The target is the transcriptional repressor NrdR from Heyndrickxia coagulans, possibly just one domain of it: MEETPLIVVKKDGNREEFNREKILRGLIKACEKRPVSLDQLEKISMEIEKEIRRQGYTEVSSTLIGEMVMDRLSKVDEVAYVRFASVYRQFKDLNVFLDELKELLNKNA

The starting binder is an antibody Fv: VH: EVKLEESGGGLVQPGGSMKLSCVASGIIPLLQVYSWVRQSPEKGLEWVAEINPKLQNYATHYAASVKGRFTISRDDSKSSVYLQMNNLRPEDTGIYYCTTRDFLPPIWPYWGQGTSLTVSS VL: DIVLTQSPASLAVSLGQRATISCRASESLISDDIISLNWFQQRPGQPPKLLIYAANWRKSGVPARFSGSGSGTDFSLNIHPMEEDDTAMYFCQQQLESPLTFGGGTKLEIK

Predicted starting complex, target first:
Amino acid sequence: MEETPLIVVKKDGNREEFNREKILRGLIKACEKRPVSLDQLEKISMEIEKEIRRQGYTEVSSTLIGEMVMDRLSKVDEVAYVRFASVYRQFKDLNVFLDELKELLNKNA
Amino acid sequence: EVKLEESGGGLVQPGGSMKLSCVASGIIPLLQVYSWVRQSPEKGLEWVAEINPKLQNYATHYAASVKGRFTISRDDSKSSVYLQMNNLRPEDTGIYYCTTRDFLPPIWPYWGQGTSLTVSS
Amino acid sequence: DIVLTQSPASLAVSLGQRATISCRASESLISDDIISLNWFQQRPGQPPKLLIYAANWRKSGVPARFSGSGSGTDFSLNIHPMEEDDTAMYFCQQQLESPLTFGGGTKLEIK
Repeated sequence: MEETPLIVVKKDGNREEFNREKILRGLIKACEKRPVSLDQLEKISMEIEKEIRRQGYTEVSSTLIGEMVMDRLSKVDEVAYVRFASVYRQFKDLNVFLDELKELLNKNA
Repeated sequence: EVKLEESGGGLVQPGGSMKLSCVASGIIPLLQVYSWVRQSPEKGLEWVAEINPKLQNYATHYAASVKGRFTISRDDSKSSVYLQMNNLRPEDTGIYYCTTRDFLPPIWPYWGQGTSLTVSS
Repeated sequence: DIVLTQSPASLAVSLGQRATISCRASESLISDDIISLNWFQQRPGQPPKLLIYAANWRKSGVPARFSGSGSGTDFSLNIHPMEEDDTAMYFCQQQLESPLTFGGGTKLEIK
């Protein structure tokens, strides 16, 4: 299997080479102080890369990558999922979001 | 694994009422839009109603064909979604699916198995 | 509301051949570099199952013989080679805006 160049297209039109380590760093940040192992996060980053490359395309939007991260986190840790979503989705009412996050943390403490 | 399980369907006479329930598991309701979609041989898949998450004030929307007769609601503490259907008509007959999607442009819609409603004399 | 016009309504294809199903949207489905067009398969007696998202991305576990194409308003689902298990109804569906809307469906059968 030849290694196909894979380009990430950002919302502003800027282009950069796909870098799985960037996905992993985002996952680590979302899971800060959460009971999620580095091995789990490395597995998730590898699964995302594999899924993108299996399609056979040379480009992928950063928005689609963000959705893939959210999908994986929604199955791993509810707090990490909500943290990632809050940054990714730019909610209108941060106070309501923070109150829901507090309630979620209390239920899962 | 996300699972949506509908219940409450059955046989009802025209003019009657029925309440459908859906229990969602494996997903966080904070970001989820819940919908009911129905299917009939005559009309295919038809969106019926939706209810936005708490962060969007639980805003609801209805298809014109059911507005004023159907009410969607949710109880996030029970991970549940409901569809109260009043003044039922034969054309409301079909399979009713509970669906969920993320609030912003969703890529991964999830569907239940469906519950059957028959409106007939 | 975004109208999806799907064609044909019914299609019979020989084993091993190509099936092509079209979907046309009443307005562009592109937002934030995402094409919000999905394809669903519905086998008899089962709920709809997601095959293709974002116009041309296969859901995990979907075989490579299913492919999606198109952008803006014109989309296609291709099945090649056609297999017996592909006998089903196929629907396009938009997720750009509420209300979510569906194509009228295409019944695909073995010729």

The site is mostly helical. The light chain meets the target around Ile52, Tyr57 and Leu64, heavy CDR-H3 lies by the target's acidic Glu67 and Asp71, and the other heavy loops reach toward its Tyr81 and Phe97. Numbering is sequential along each chain, and binder residues are marked heavy or light. Every structure and every verdict on binding here is computed, not measured.

Step 1, heavy L104W + light R58T, ranks worse than the start. Heavy Leu104 rested against target Arg89, and light Arg58 hydrogen-bonded to the backbone of target Arg54. The variant cannot be placed reliably, so extra bulk and lost reach are only possible causes.

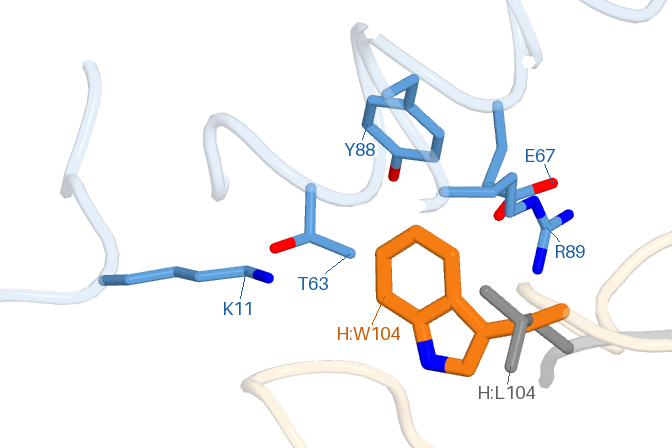
Heavy L104W overlaid on the earlier pose, with the old side chain gray, the new one orange, and target residues including Tyr88 and Arg89 blue. Here and below, any dashes link polar atoms that lie close in one sampled model; a bond that most other predictions lack is treated as absent in the text.

Step 2, heavy I107V + W108V, is expected to hurt. Heavy Ile107 lay against target Glu67, and heavy Trp108 covered target Met68 and Asp71. No dependable pose emerges, perhaps because two small valines cannot span that helix face.

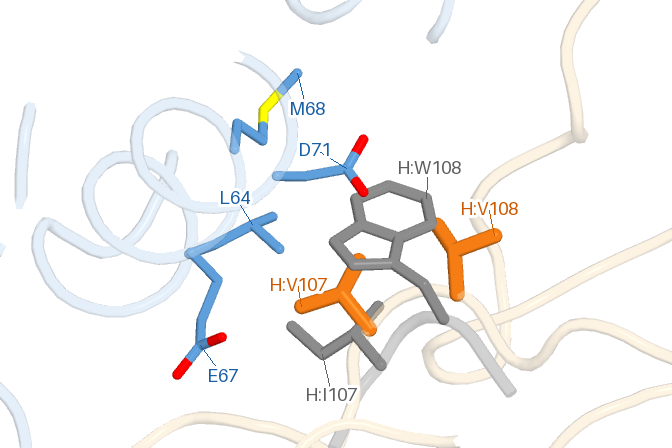
Heavy I107V + W108V near target Glu67, Met68 and Asp71.

In step 3, heavy L55I + light D33R ranks worse and leaves the pose uncertain. Heavy Leu55 nestled against target Val96 and Phe97, where isoleucine's earlier branch may fit poorly. Light Asp33 grazed target Lys10 and Lys11, which could repel an arginine.

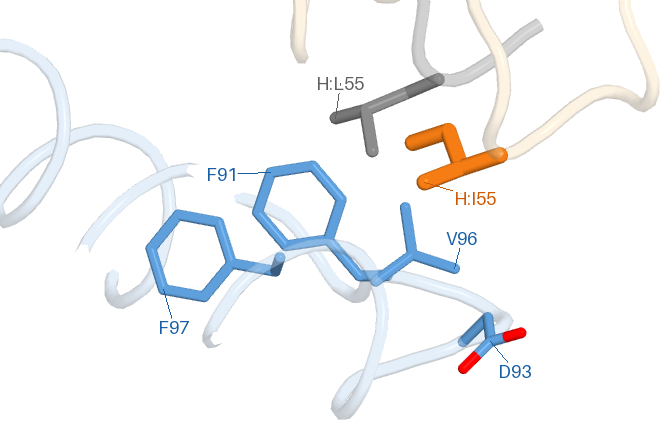
Heavy L55I beside target Val96 and Phe97.

Step 4 combines heavy L104F + W108S + light N56S and ranks worse. The replaced residues met target Arg89, the Met68 and Asp71 patch, and Tyr57, respectively. Both serines offer less packing surface, but without a trustworthy pose no single swap can be blamed.

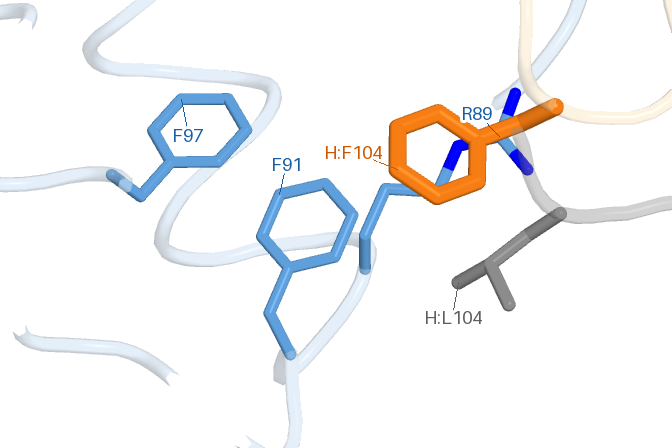
Heavy L104F near target Arg89, Phe91 and Phe97.

Step 5, heavy D102K + P105I + light K59S, ranks better and becomes the current lead. Heavy Asp102 paired with target Arg89 but sat close to the like charge of target Glu67; the lysine leaves both and rests on target Ser74. Heavy Ile105 packs against target Met70 and Asp71, whereas proline made only glancing contacts. Light position 59 stays peripheral. Less repulsion and fuller packing plausibly contribute, though the swaps are not separated.

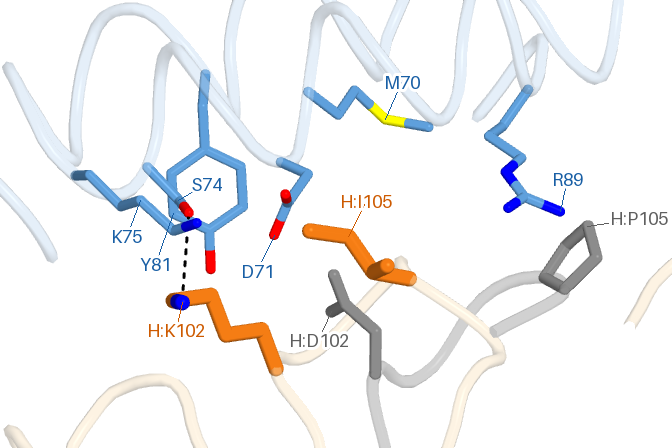
Heavy D102K + P105I near target Met70, Asp71, Ser74 and Arg89, with the old binder overlaid on the new pose.

With step 6, heavy F103K + light D33L + W57P, the design ranks far worse and has no reliable pose. In the current lead, light Asp33 hydrogen-bonds to target Ser61, Ser62 and Thr63, which a leucine side chain cannot do. Light Trp57 spreads across target Ile52, Gln55, Tyr57, Val60, Leu64 and Met68, much more than proline could cover. Heavy Phe103 only brushes target Tyr81.

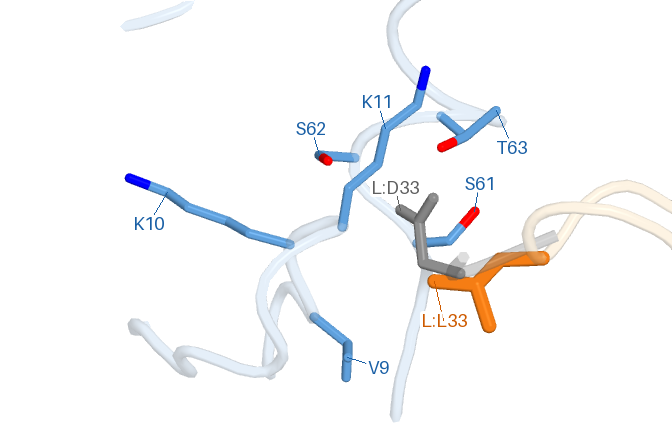
Light D33L among target Lys10, Lys11, Ser61, Ser62 and Thr63.

Step 7, heavy L55F + light W57K, is expected to hurt badly. Heavy Leu55 leaned on target Phe97, where a ring may crowd, and lysine brings a charge to the largely nonpolar patch under light Trp57. Both explanations are tentative, since the pose is unresolved.

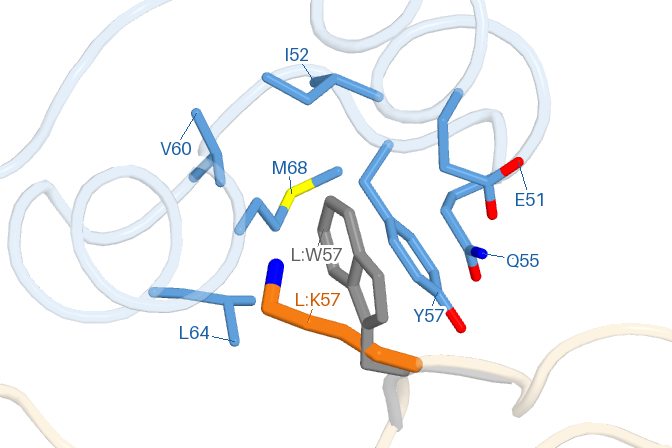
Light W57K overlaid on the earlier pose, near target Ile52, Tyr57, Val60 and Leu64.

Step 8 pairs heavy N52R + light S59K and ranks worse, with no settled pose. Heavy Asn52 had no consistent target contact, and light Ser59 only skimmed target Arg54. The contacts do not explain this result.

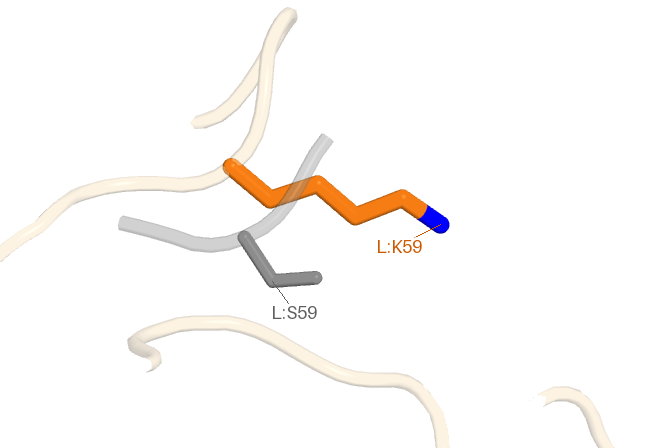
Light S59K, with no target residue close enough to draw.

In step 9, heavy I105L + light R58N ranks far worse, and the binder is not confidently placed. Leucine may miss the fit of heavy Ile105 against target Met70 and Asp71. Asparagine, like threonine earlier, is much shorter than light Arg58, which reached the backbone of target Arg54.

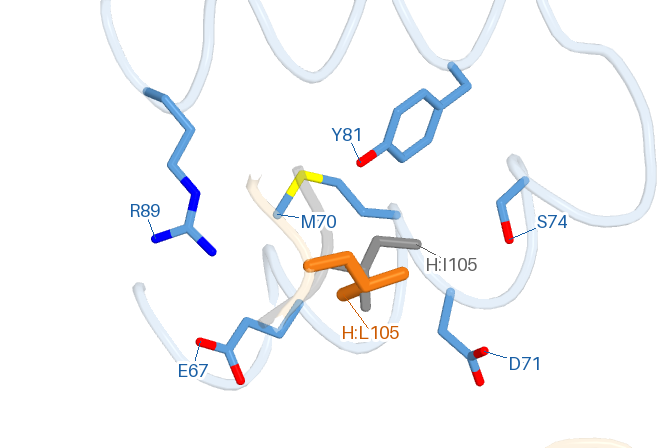
Heavy I105L beside target Met70 and Asp71.

Step 10, heavy F103Y + light D33E + S59H, is expected to hurt a great deal. Heavy Phe103 and light Ser59 hardly touched the target, so suspicion falls on light position 33. Glutamate keeps the charge but may overshoot the hydrogen bonds to target Ser61 through Thr63. There is no firm pose to check this against.

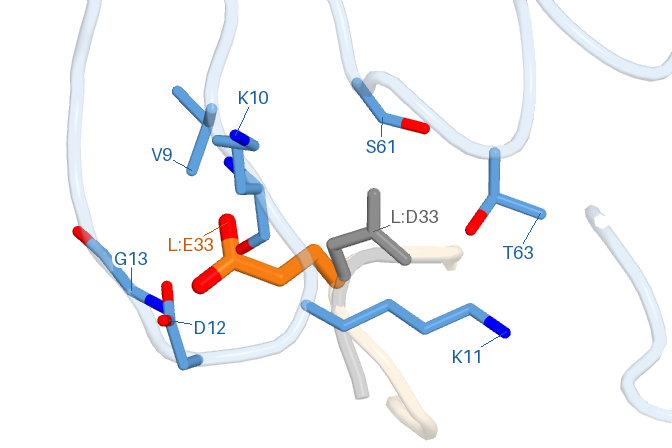
Light D33E overlaid on the earlier pose, near target Lys10, Lys11, Ser61 and Thr63.

Step 11, heavy V33I + P53L + light N56S, ranks worse, again without a credible pose. Neither heavy residue steadily touched the target, though either might shape its loop. Light Asn56 packed against target Tyr57 and shared a backbone hydrogen bond with it; serine may preserve that fit poorly.

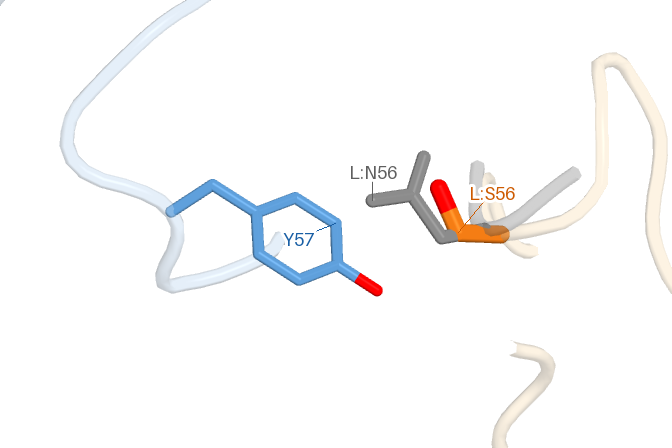
Light N56S next to target Tyr57.

Step 12, heavy F103W + P106K, ranks far better, and both swaps join the current lead. Where phenylalanine just brushed target Tyr81, heavy Trp103 makes a backbone hydrogen bond to it and packs against target Val82 and Leu94. Heavy Lys106 replaces proline's packing on target Glu67 with a backbone hydrogen bond, while heavy Ile107 and Trp108 also settle against that helix. The larger ring suits a hydrophobic surface, and removing proline frees a backbone NH, so either swap may contribute.

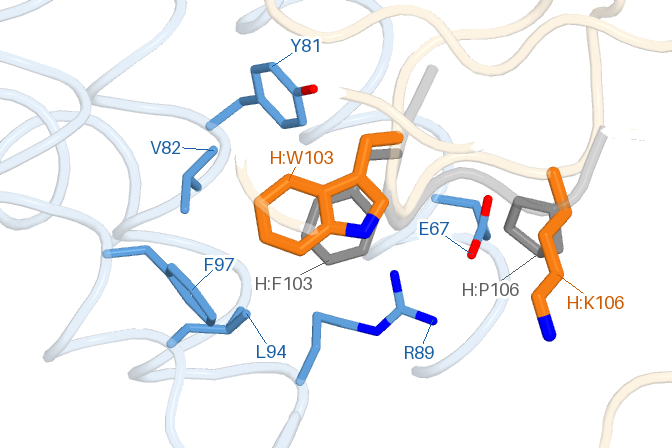
Heavy F103W + P106K with target Glu67, Tyr81, Val82 and Leu94.

In step 13, light W57M + S59M is expected to hurt. Light Met57 keeps target Gln55 and Leu64 but loses target Ile52, Tyr57, Val60 and Met68. Light position 59 still only skims target Arg54, and heavy Ile107 and Trp108 lose packing too. Hydrophobicity alone seems insufficient at light 57 without the breadth of the ring.

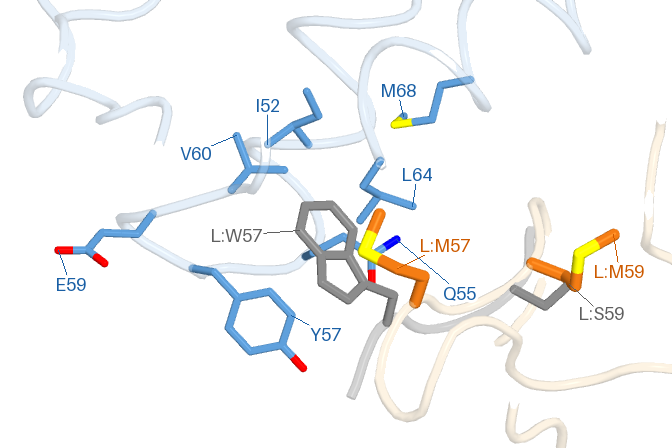
Light W57M + S59M near target Ile52, Gln55, Tyr57, Val60, Leu64 and Met68.

Step 14, heavy I28N + light R58K, ranks better and takes over as the current lead. Heavy Ile28 had only slight contact with target Glu78, but asparagine packs against it and hydrogen-bonds to it, a natural match for a carboxylate. Light Lys58 keeps the backbone hydrogen bond to target Gln55 while giving up both the bonds to target Arg54 and the nearby like charge. Either swap could explain the gain, which comes despite heavy Lys102 losing a salt bridge to target Glu78.

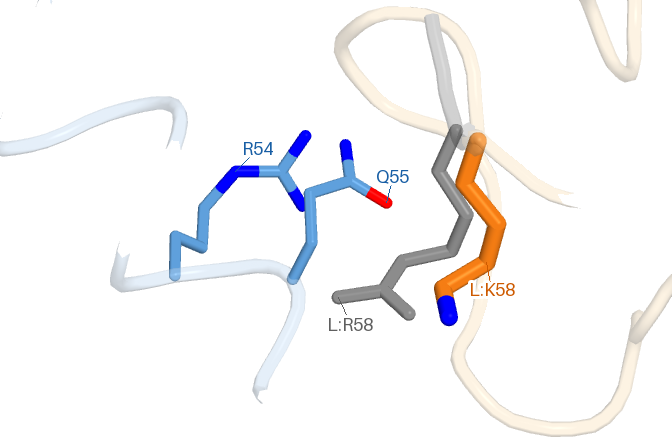
Light R58K beside target Arg54 and Gln55.

Step 15, heavy V33I + L55I + W108R, ranks far worse. Heavy position 33 still makes no steady contact. Heavy Leu55 had packed against target Phe97, Glu100, Leu101 and Leu104, and isoleucine retains only Phe97. Heavy Arg108 gains a salt bridge to target Asp71, but loses target Glu67 and Met68 and approaches the positive target Arg72 and Lys75. The new charge pair apparently cannot repay the lost packing and added repulsion.

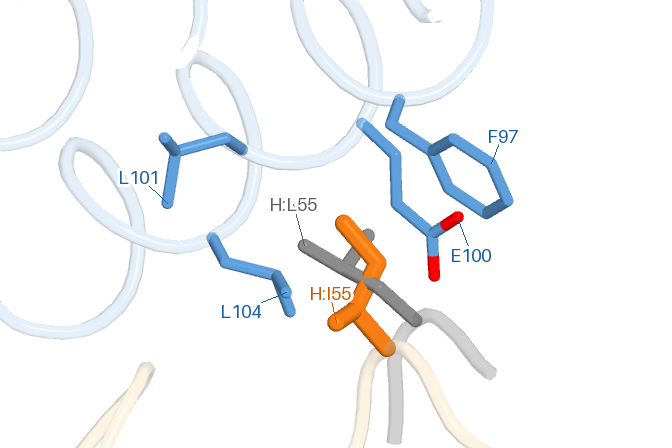
Heavy L55I near target Phe97, Glu100, Leu101 and Leu104.

Step 16, heavy L30N + I107F + light S59G, is expected to hurt severely and yields no dependable pose. Heavy Leu30 lay against target Leu104 and Leu105, unpromising partners for a polar amide. Phenylalanine may crowd target Glu67, which heavy Ile107 held through packing and a backbone hydrogen bond. Light Ser59 had little contact to lose.

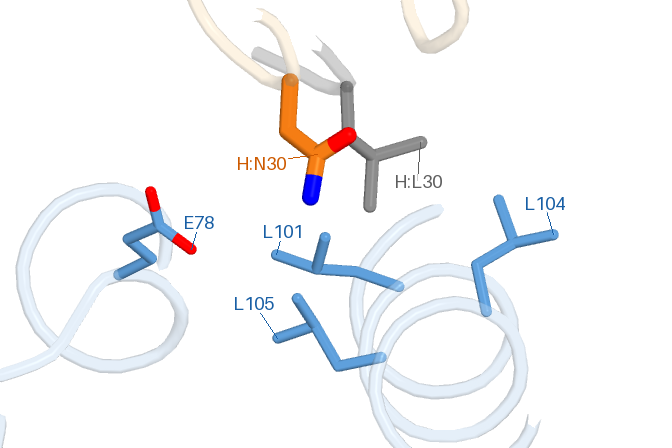
Heavy L30N overlaid on the earlier pose, near target Leu101, Leu104 and Leu105.

The best design overall is the lead from step 14, which ranks far better than the start and has a confidently predicted interface. It carries heavy I28N + D102K + F103W + P105I + P106K and light R58K + K59S: VH: EVKLEESGGGLVQPGGSMKLSCVASGINPLLQVYSWVRQSPEKGLEWVAEINPKLQNYATHYAASVKGRFTISRDDSKSSVYLQMNNLRPEDTGIYYCTTRKWLIKIWPYWGQGTSLTVSS VL: DIVLTQSPASLAVSLGQRATISCRASESLISDDIISLNWFQQRPGQPPKLLIYAANWKSSGVPARFSGSGSGTDFSLNIHPMEEDDTAMYFCQQQLESPLTFGGGTKLEIK

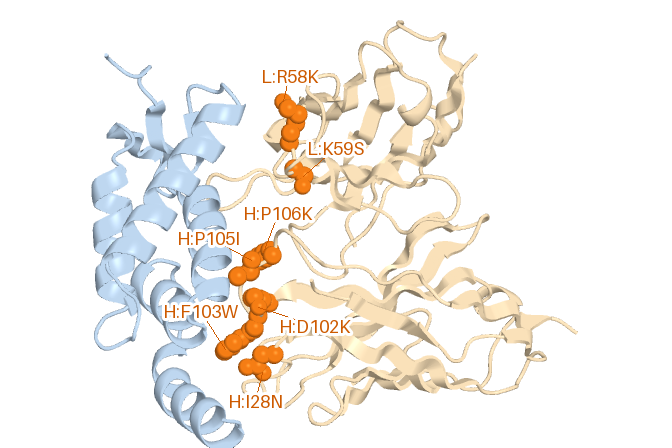
The final complex, with the target pale blue, the binder pale orange, and side chains that differ from the start as orange spheres.

Because swaps always came in groups, the lessons for single positions are inferences. The predictions favor broad hydrophobic coverage: light Trp57 over target Ile52, Val60 and Leu64, heavy Trp108 on target Met68, and heavy Trp103 against target Val82, Leu94 and Phe97. Around these they favor leucines at heavy 30, 55 and 104, and isoleucine at heavy 105 against target Met70.

The preferred polar contacts are a short acid at light 33 for target Ser61 through Thr63, asparagine at light 56 for target Tyr57, and a hydrogen-bond donor at heavy 28 for target Glu78. Heavy Lys106 and Ile107 supply backbone hydrogen bonds to target Glu67, and lysine suits heavy 102 and light 58. The predictions argue against an acid near target Glu67, against shrinking or charging the tryptophans at light 57 and heavy 108, and against assuming that near matches, such as isoleucine for leucine or glutamate for aspartate, will fit the same way.